The target is a type II toxin-antitoxin system mRNA interferase toxin of the RelE/StbE family, from Thermodesulfobacteriota.

Target sequence: MAWKVEFSNVAERQIHKLDRHVQQRIIDWLSDRIEGCKDPRHFGEPLKGGKAGFWRYRIGNYRILCELQDDRLVVLALNVGHRREIYSRKR

Starting minibinder: MSDYDDENVIYAANAFHFDPETAEEARIFLAAIEFVMREAARLAREGIYGGTRTRYMEAEGRRVRVTLFQSEEDDKLVLRRMVMEIQ

Here is the predicted structure of the unmutated complex.
């Protein structure tokens, strides 16, 4: 069976507020790589501290925080954010 | 009825800028985003568009301090940034 991408209400509102070309880029990336895939863990990386469920994809200057729901074969996009900017650093 | 569906609220591109390292932090962050969207919608309905406000919430058994940085543009509440501090 194949995985599907879904968006939470919050993520949907976040995507809707982005410039149209950014929206298209994010949607196309997810459609091309994750929608219908056999292993959504082939891309991206997990968050620490949980075997589970939280995954992060990077698409250009944006990252998508997701929950992987194995029981439903769903990648649930939860938050879209611009990558940490700048900075700095500093030690 | 959607508590955070308000056309008079605009979220800046980096309004929710936090990069969780752990699953616990991710759950707290997501809860904070939802909390702030509800609060911004409520503030807009009350006509309180600009300024800086602090709120407290709980997530994952932790107390979270959330600061909203707002501005008013064209009779809309612009949420410029949310800053959260897990206490």
């Amino acid at each position: 069976m194949a995985w599907k991408v879904e968006f939470s209400n919050v993520a949907e509102r976040q995507i809707h507020k982005l410039d149209r070309h950014v929206q298209q880029r994010i949607i196309d990336w997810l459609s091309d790589r994750i929608e219908g895939c056999k292993d959504p863990r082939h891309f991206g990386e997990p968050l620490k501290g949980g075997k589970a469920g939280f995954w992060r994809y990077r698409i250009g200057n944006y990252r998508i925080l997701c929950e992987l729901q194995d029981d439903r074969l769903v990648v649930l996009a939860l938050n879209v954010g611009h990558r940490r900017e700048i900075y700095s650093r500093k030690r | 009825m959607s508590d955070y569906d308000d056309e008079n609220v605009i979220y800046a591109a980096n309004a929710f800028h936090f990069d969780p390292e752990t699953a616990e932090e991710a759950r707290i962050f997501l809860a904070a985003i939802e909390f702030v969207m509800r609060e911004a919608a409520r503030l807009a309905r009350e006509g309180i568009y600009g300024g800086t406000r602090t709120r407290y919430m709980e997530a994952e058994g932790r107390r979270v301090r959330v600061t909203l940085f707002q501005s008013e543009e064209d009779d809309k509440l612009v949420l410029r940034r949310m800053v959260m501090e897990i206490q």

All structures and binding changes described here come from computer prediction, and none was measured in a laboratory.

## Step 1: Positions 18, 23 and 34

F18Y+A23Q+E34K is predicted to stabilize the complex and becomes the running best. The binder's A23, in helix 2, lies against the target's F54 and forms a backbone hydrogen bond with its K48. Glutamine keeps these contacts, hydrogen-bonds to the target backbone at L47, G53 and F54, and nestles against the G49 and A52 of the target's loop. Y18 gives up F18's backbone hydrogen bond to the target's R63, and position 34 has no lasting partner before or after. Q23 is the likeliest contributor, though it is not tested alone.

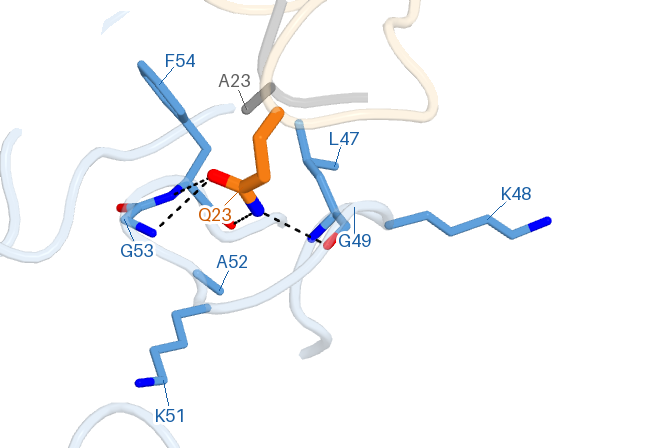
A23Q beside the target's L47, K48, G49, G53 and F54, with the old side chain gray, the new one orange and target residues blue. The close-ups each come from a single predicted structure, whose polar contacts are dashed; only those that persist from model to model count as bonds in the text.

## Step 2: Positions 20 and 30

P20T+L30T scores far below the running best. The binder's loop residue P20 normally rests on the target's L47 and L65 while its backbone hydrogen-bonds to R56. L30, in helix 2, covers the target's F54 and L78. The variant cannot be placed reliably, so its contacts are unknown. Putting a small polar residue at both hydrophobic sites may remove too much nonpolar surface.

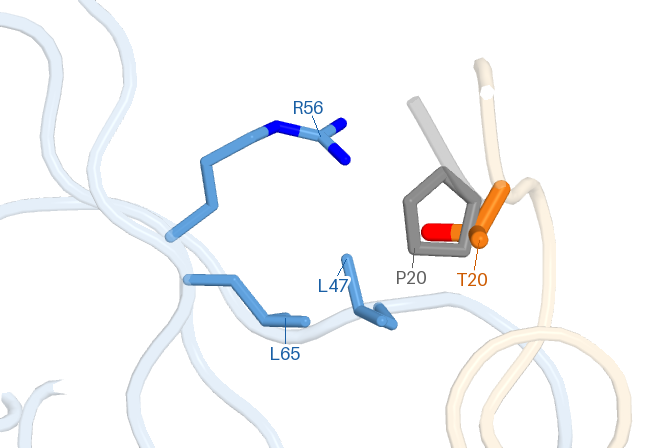
P20T, overlaid on the earlier design's pose, near the target's L47, R56 and L65.

## Step 3: Position 33

I33E is expected to help, and it is carried forward. Isoleucine in helix 2 only grazes the target's V10 and N79, whereas glutamate settles against V10. The binder's Y11, A13 and F16 also come to rest on the target's R13, K17 and V10, respectively, although Y11 loses a hydrogen bond to K17 and F29 leaves N79. Glutamate may suit this site because its methylene groups can touch valine while its charged tip stays exposed.

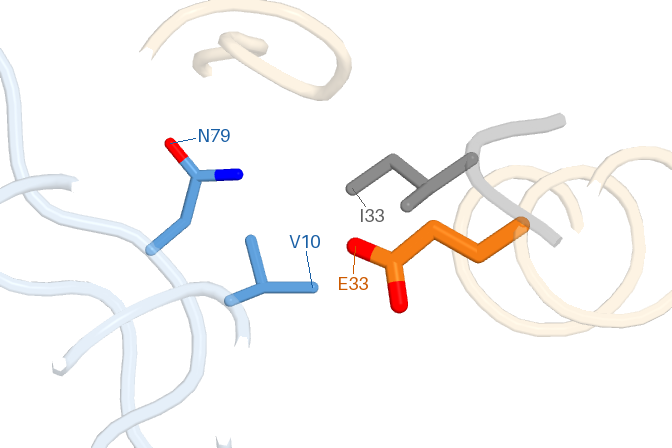
I33E with the target's V10 and N79.

## Step 4: Positions 3, 30 and 69

D3N+L30Q+F69D is predicted to be harmless but no improvement, so the running best stands. Q30 reaches the target's F54 and L78 just as leucine does, suggesting that an uncharged side chain of similar length can serve here. Position 3 loses only a glancing contact with the target's N9, and position 69 lies off the interface. The binder's Q23 drops its hydrogen bond to the target's G53 without evident cost.

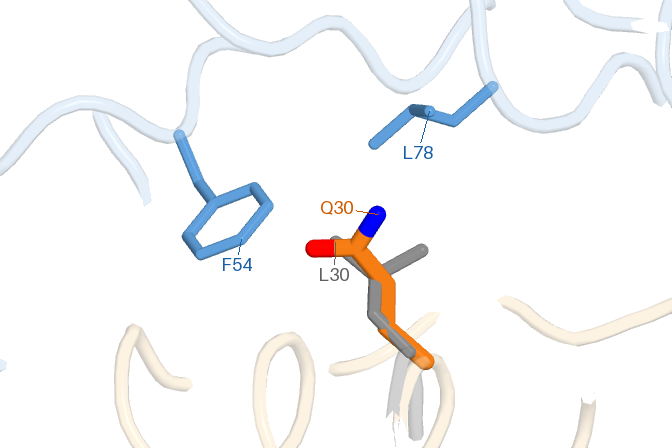
L30Q with the target's F54 and L78.

## Step 5: Positions 3, 17 and 23

D3E+H17F+Q23A is a poorer predicted binder than the running best. Returning to alanine removes Q23's side-chain hydrogen bonds, leaving contact with the target's F54 and the backbone link to K48. In the binder's loop, F17 extends histidine's contact with the target's G81 to V80, E85 and I86, while E3 has no partner. The larger footprint of F17 does not rescue the variant, and the loss at position 23 is a plausible cause.

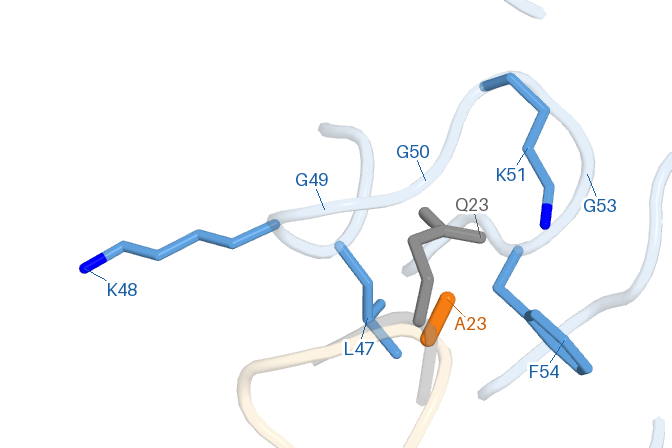
Q23A beside the target's L47, K48, G49, G53 and F54.

## Step 6: Positions 18 and 29

Y18F+F29L is expected to hurt. In the running best, the binder's Y18 makes a backbone hydrogen bond with the target's N79, but phenylalanine only brushes N79 and R89. L29 in helix 2 skims the target's L65 and N79, where F29 has no lasting contact. The hydroxyl of Y18 may help seat the loop, and a new hydrogen bond from the binder's E33 to the target's N79 does not offset the changes.

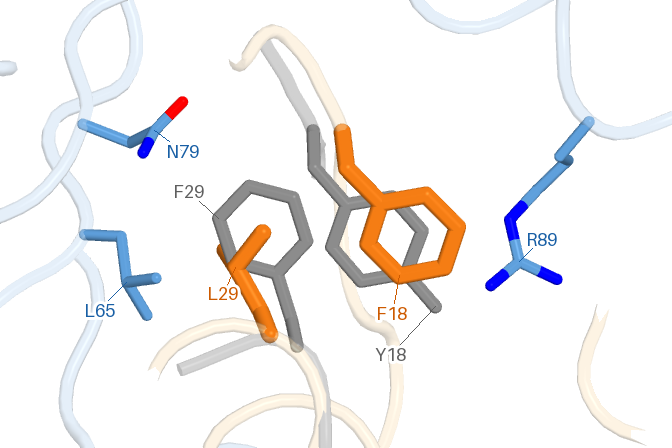
Y18F and F29L near the target's L65, N79 and R89.

## Step 7: Positions 3, 17 and 18

D3E+H17A+Y18F scores below the running best. F18 again lacks the hydrogen bond to the target's N79, this time lying against S88 and R89. A17 gives up histidine's contact with the target's G81, and E3 touches nothing consistently. The binder's F16 also comes away from the target's V10. Both variants containing Y18F fall back, which points toward tyrosine without isolating its effect.

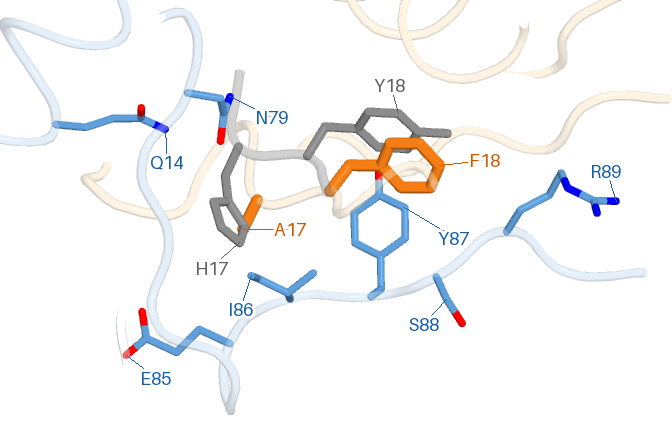
Y18F and H17A near the target's N79 and its residues E85 to R89.

## Step 8: Positions 21 and 29

E21R+F29L is predicted to destabilize the complex greatly. Arginine keeps E21's backbone hydrogen bond with the target's K48, and L29 makes the same faint contacts as in step 6, so the contacts do not explain the size of the drop. Charge might, since the binder's loop now carries a positive side chain near the target's K48 and R56.

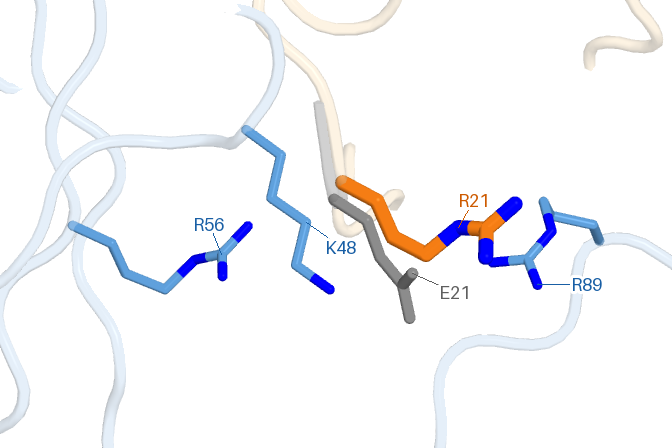
E21R with the target's K48, R56 and R89.

## Step 9: Positions 13, 16 and 30

A13R+F16E+L30K is a much poorer predicted binder. In the binder's loop, glutamate loses both F16's contact with the target's V10 and its backbone hydrogen bond to N79. Arginine at position 13 hardly meets the target's like-charged K17, against which alanine fits. K30 keeps the target's F54 and forms a salt bridge with E67, but leaves L78. The salt bridge appears to be poor compensation for the lost nonpolar contacts.

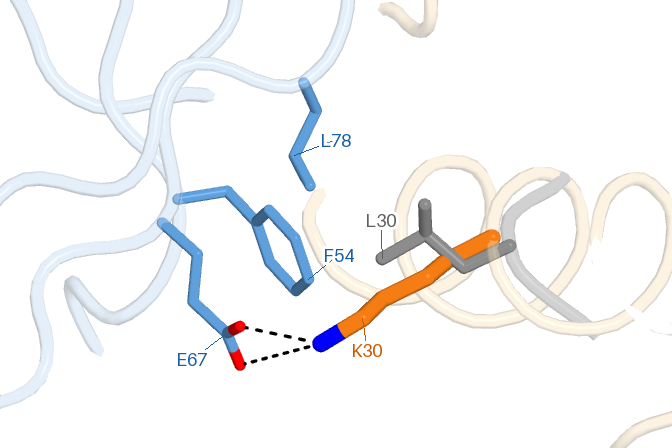
L30K with the target's F54, E67 and L78.

## Step 10: Positions 16 and 23

F16Y+Q23F is predicted to be very harmful. Y16 preserves phenylalanine's contacts with the target's V10 and N79, so suspicion falls mainly on position 23. F23 lies against the target's G50 and F54 and keeps the backbone link to K48, but its ring cannot replace glutamine's side-chain hydrogen bonds. As step 5 also suggests, this target loop seems to favor a polar partner for its backbone.

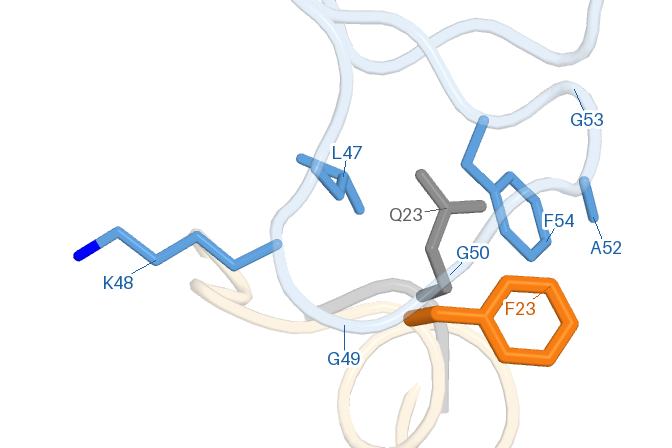
Q23F beside the target's loop from L47 to G50 and its F54.

## Step 11: Positions 12 and 14

A12E+N14D scores above the running best and replaces it. Neither new residue in the binder's loop has a persistent partner, and N14's slight touch on the target's Y87 disappears. Direct contacts therefore do not account for the gain. The added negative charge may complement the target's nearby R13 and K17 at a distance, or it may alter the loop's preferred shape.

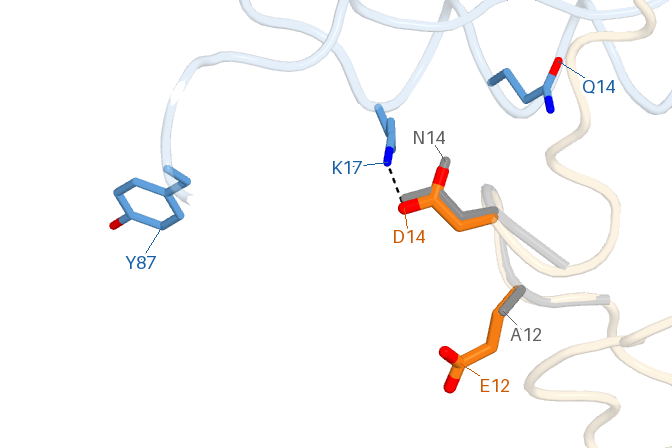
N14D and A12E near the target's Q14, K17 and Y87.

## Step 12: Positions 11 and 37

Y11H+M37P is predicted to be harmful. The binder's Y11, in strand 1, lies against the target's R13, and histidine trades that contact for a backbone hydrogen bond. P37 loses methionine's light touch on the target's V10 and R13. Proline also lacks the amide hydrogen that a helix needs, so distortion of helix 2 could contribute.

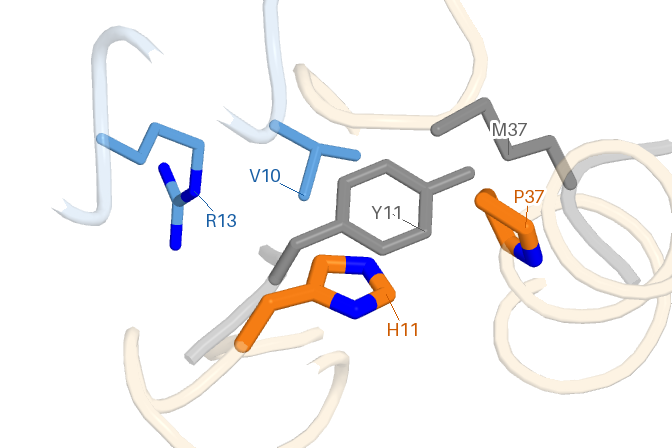
Y11H and M37P with the target's V10 and R13.

## Step 13: Position 33

E33L on its own is expected to hurt badly. Leucine leaves the target's V10 and only skims L78. The binder's F29 and M37 gain contacts, but its H17 loses the target's G81 and its Y18 no longer rests on L65 and N79. With isoleucine also scoring below glutamate, hydrophobicity alone does not seem to be what this position needs.

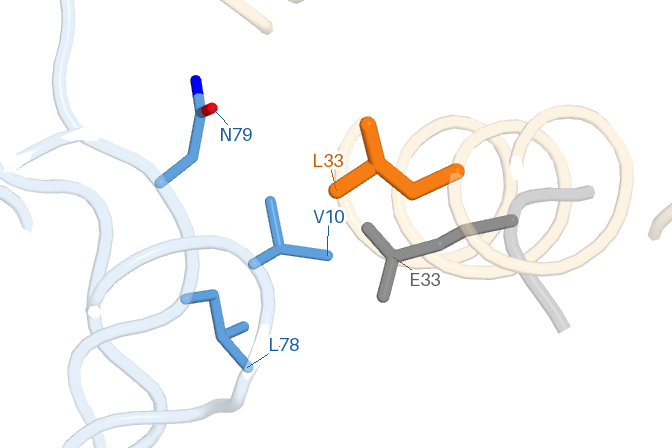
E33L with the target's V10, L78 and N79.

## Step 14: Positions 17, 37 and 81

H17A+M37E+R81N falls far below the running best in predicted binding. A17 loses the target's G81, E37 loses methionine's faint contacts, and the binder's position 81, in strand 4, remains off the interface. The binder shifts, pulling its A13 from the target's K17 and its F16 from V10 and N79. The target's K17 gains a salt bridge with the binder's E12 but also approaches the binder's like-charged R80. Which substitution drives the shift is unclear.

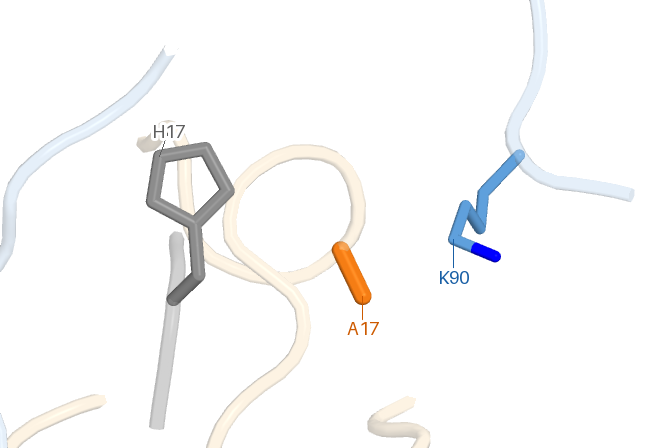
H17A, with the old binder overlaid on the new pose, near the target's K90.

## Step 15: Positions 22 and 33

T22S+E33D is predicted to destabilize the complex severely, although both substitutions are conservative. S22 in the binder's loop still lies against the target's K48. Aspartate, one methylene shorter than glutamate, no longer reaches the target's V10, and the binder's H17 again loses the target's G81. If position 33 is responsible, it needs glutamate's length as well as its polarity.

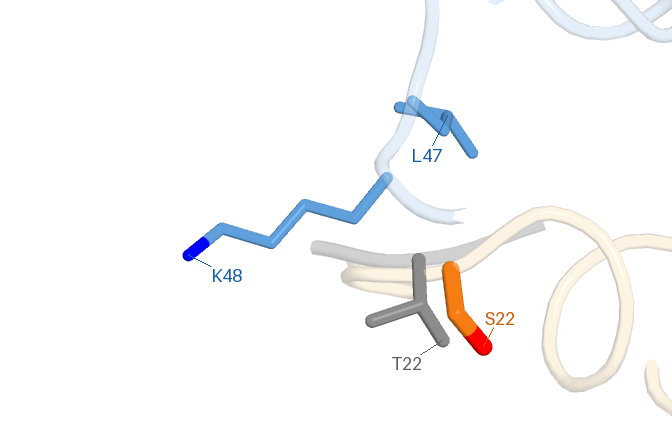
T22S with the target's L47 and K48.

## Step 16: Positions 11, 20 and 21

Y11D+P20L+E21M scores far below the running best. L20 keeps none of proline's contacts with the target's L47, L65 and R56. M21 touches the target's L47 but loses the backbone bond to K48, and D11 leaves the target's R13. The binder moves, and its A13 and F16 lose their partners. Leucine is hydrophobic too, so proline's compact ring and restrained backbone may be what matters.

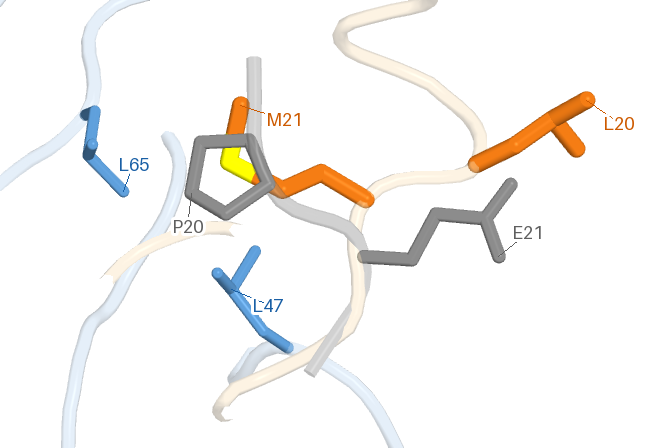
E21M and P20L with the target's L47 and L65.

## Step 17: Positions 20, 21 and 33

P20A+E21Q+E33A is expected to hurt greatly. It removes the proline ring from the target's L47 and L65, the negative charge beside its K48 and the side chain that reaches its V10. The prediction gives no dependable arrangement of the two proteins, so these losses cannot be weighed separately.

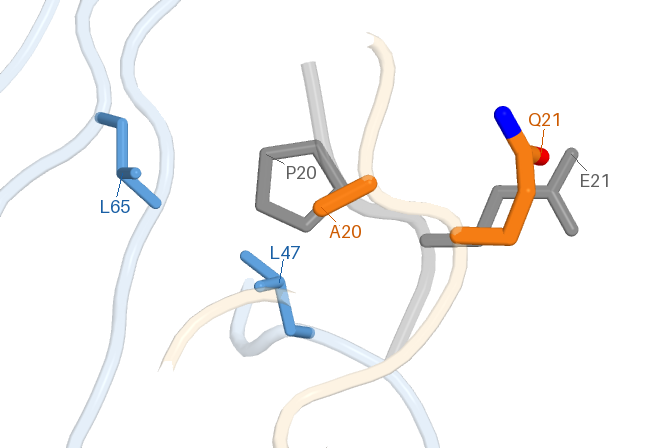
P20A and E21Q, overlaid on the earlier design's pose, near the target's L47 and L65.

## Step 18: Positions 56 and 69

Y56F+F69E scores about level with the running best and is not kept. These positions in the binder's strands 2 and 3 make no lasting contact with the target before or after. As in step 4, position 69 accepts an acidic residue with no apparent effect on predicted binding.

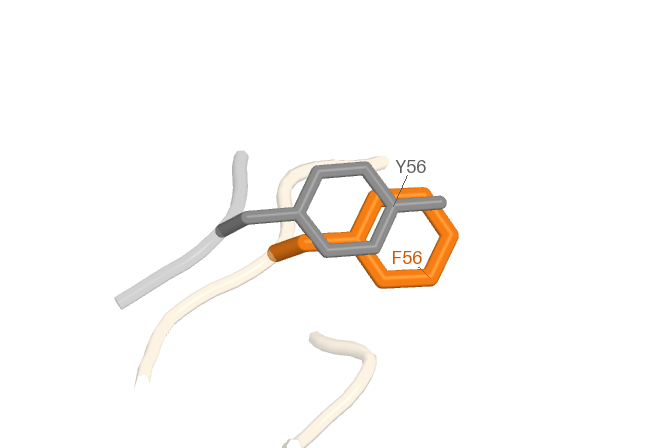
Y56F, with no target residue close enough to be drawn.

## Step 19: Positions 20 and 21

P20T+E21Y is a far poorer predicted binder. T20 loses proline's contacts with the target's L47, L65 and R56, and Y21 merely grazes L47 and K48 without the backbone hydrogen bond. The binder shifts, and its A13 and F16 are dislodged as in step 16. The pair P20 and E21 appears to hold the whole loop in register.

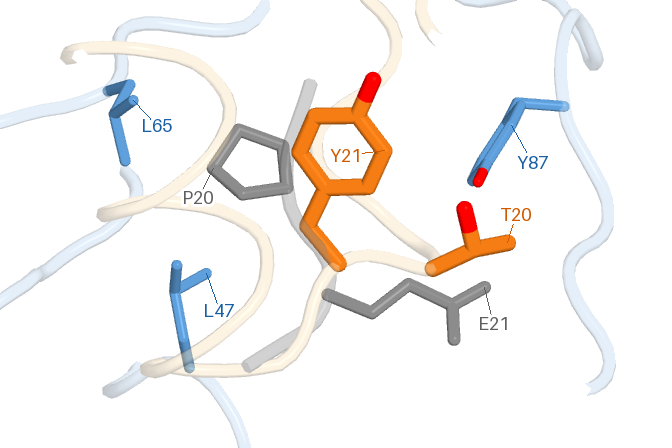
E21Y and P20T near the target's L47, L65 and Y87.

## The final design and the target's preferences

The best design overall is that of step 11, which carries A12E+N14D+F18Y+A23Q+I33E+E34K. It is a far better predicted binder than the starting design, and its interface is modelled with confidence.

Final sequence: MSDYDDENVIYEADAFHYDPETQEEARIFLAAEKFVMREAARLAREGIYGGTRTRYMEAEGRRVRVTLFQSEEDDKLVLRRMVMEIQ

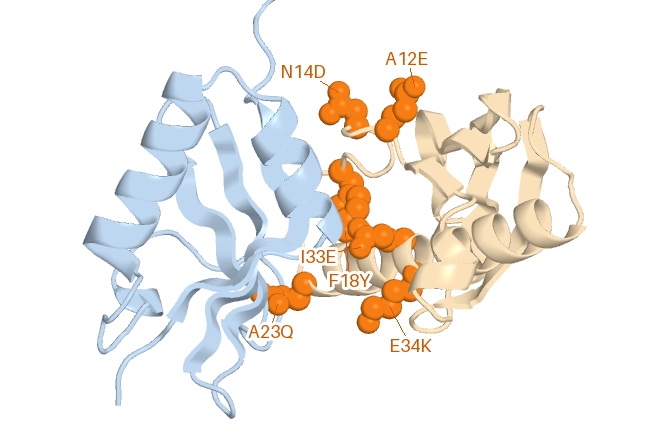
The final complex, with the target pale blue, the binder pale orange and the side chains that differ from the start as orange spheres.

The predictions favor a binder whose loop and following helix fit closely along the target. At the center, binder P20 covers the target's L47 and L65, D19 pairs with its R56, and E21 hydrogen-bonds to its K48 backbone. Position 23 favors glutamine, whose amide can bond to the target's backbone. The binder's A26, R27 and L30 surround the target's F54, and position 30 accepts leucine or glutamine.

Farther along, the predictions favor the aromatic F16 and the long, polar E33 against the target's V10, with H17 on its G81 and Y18 at its N79. Binder Y11 and A13 meet the target's R13 and K17, and acidic residues at binder positions 12 and 14 are favored as a pair.

The predictions argue against replacing the binder's P20 or E21, placing alanine or phenylalanine at position 23, using a shorter or hydrophobic side chain at 33, and adding positive charge at 13, 21 or 30. Apart from I33E and E33L, these lessons rest on combined substitutions and are correspondingly less certain. A new salt bridge or hydrogen bond is not expected to help if it comes at the cost of the loop's fit.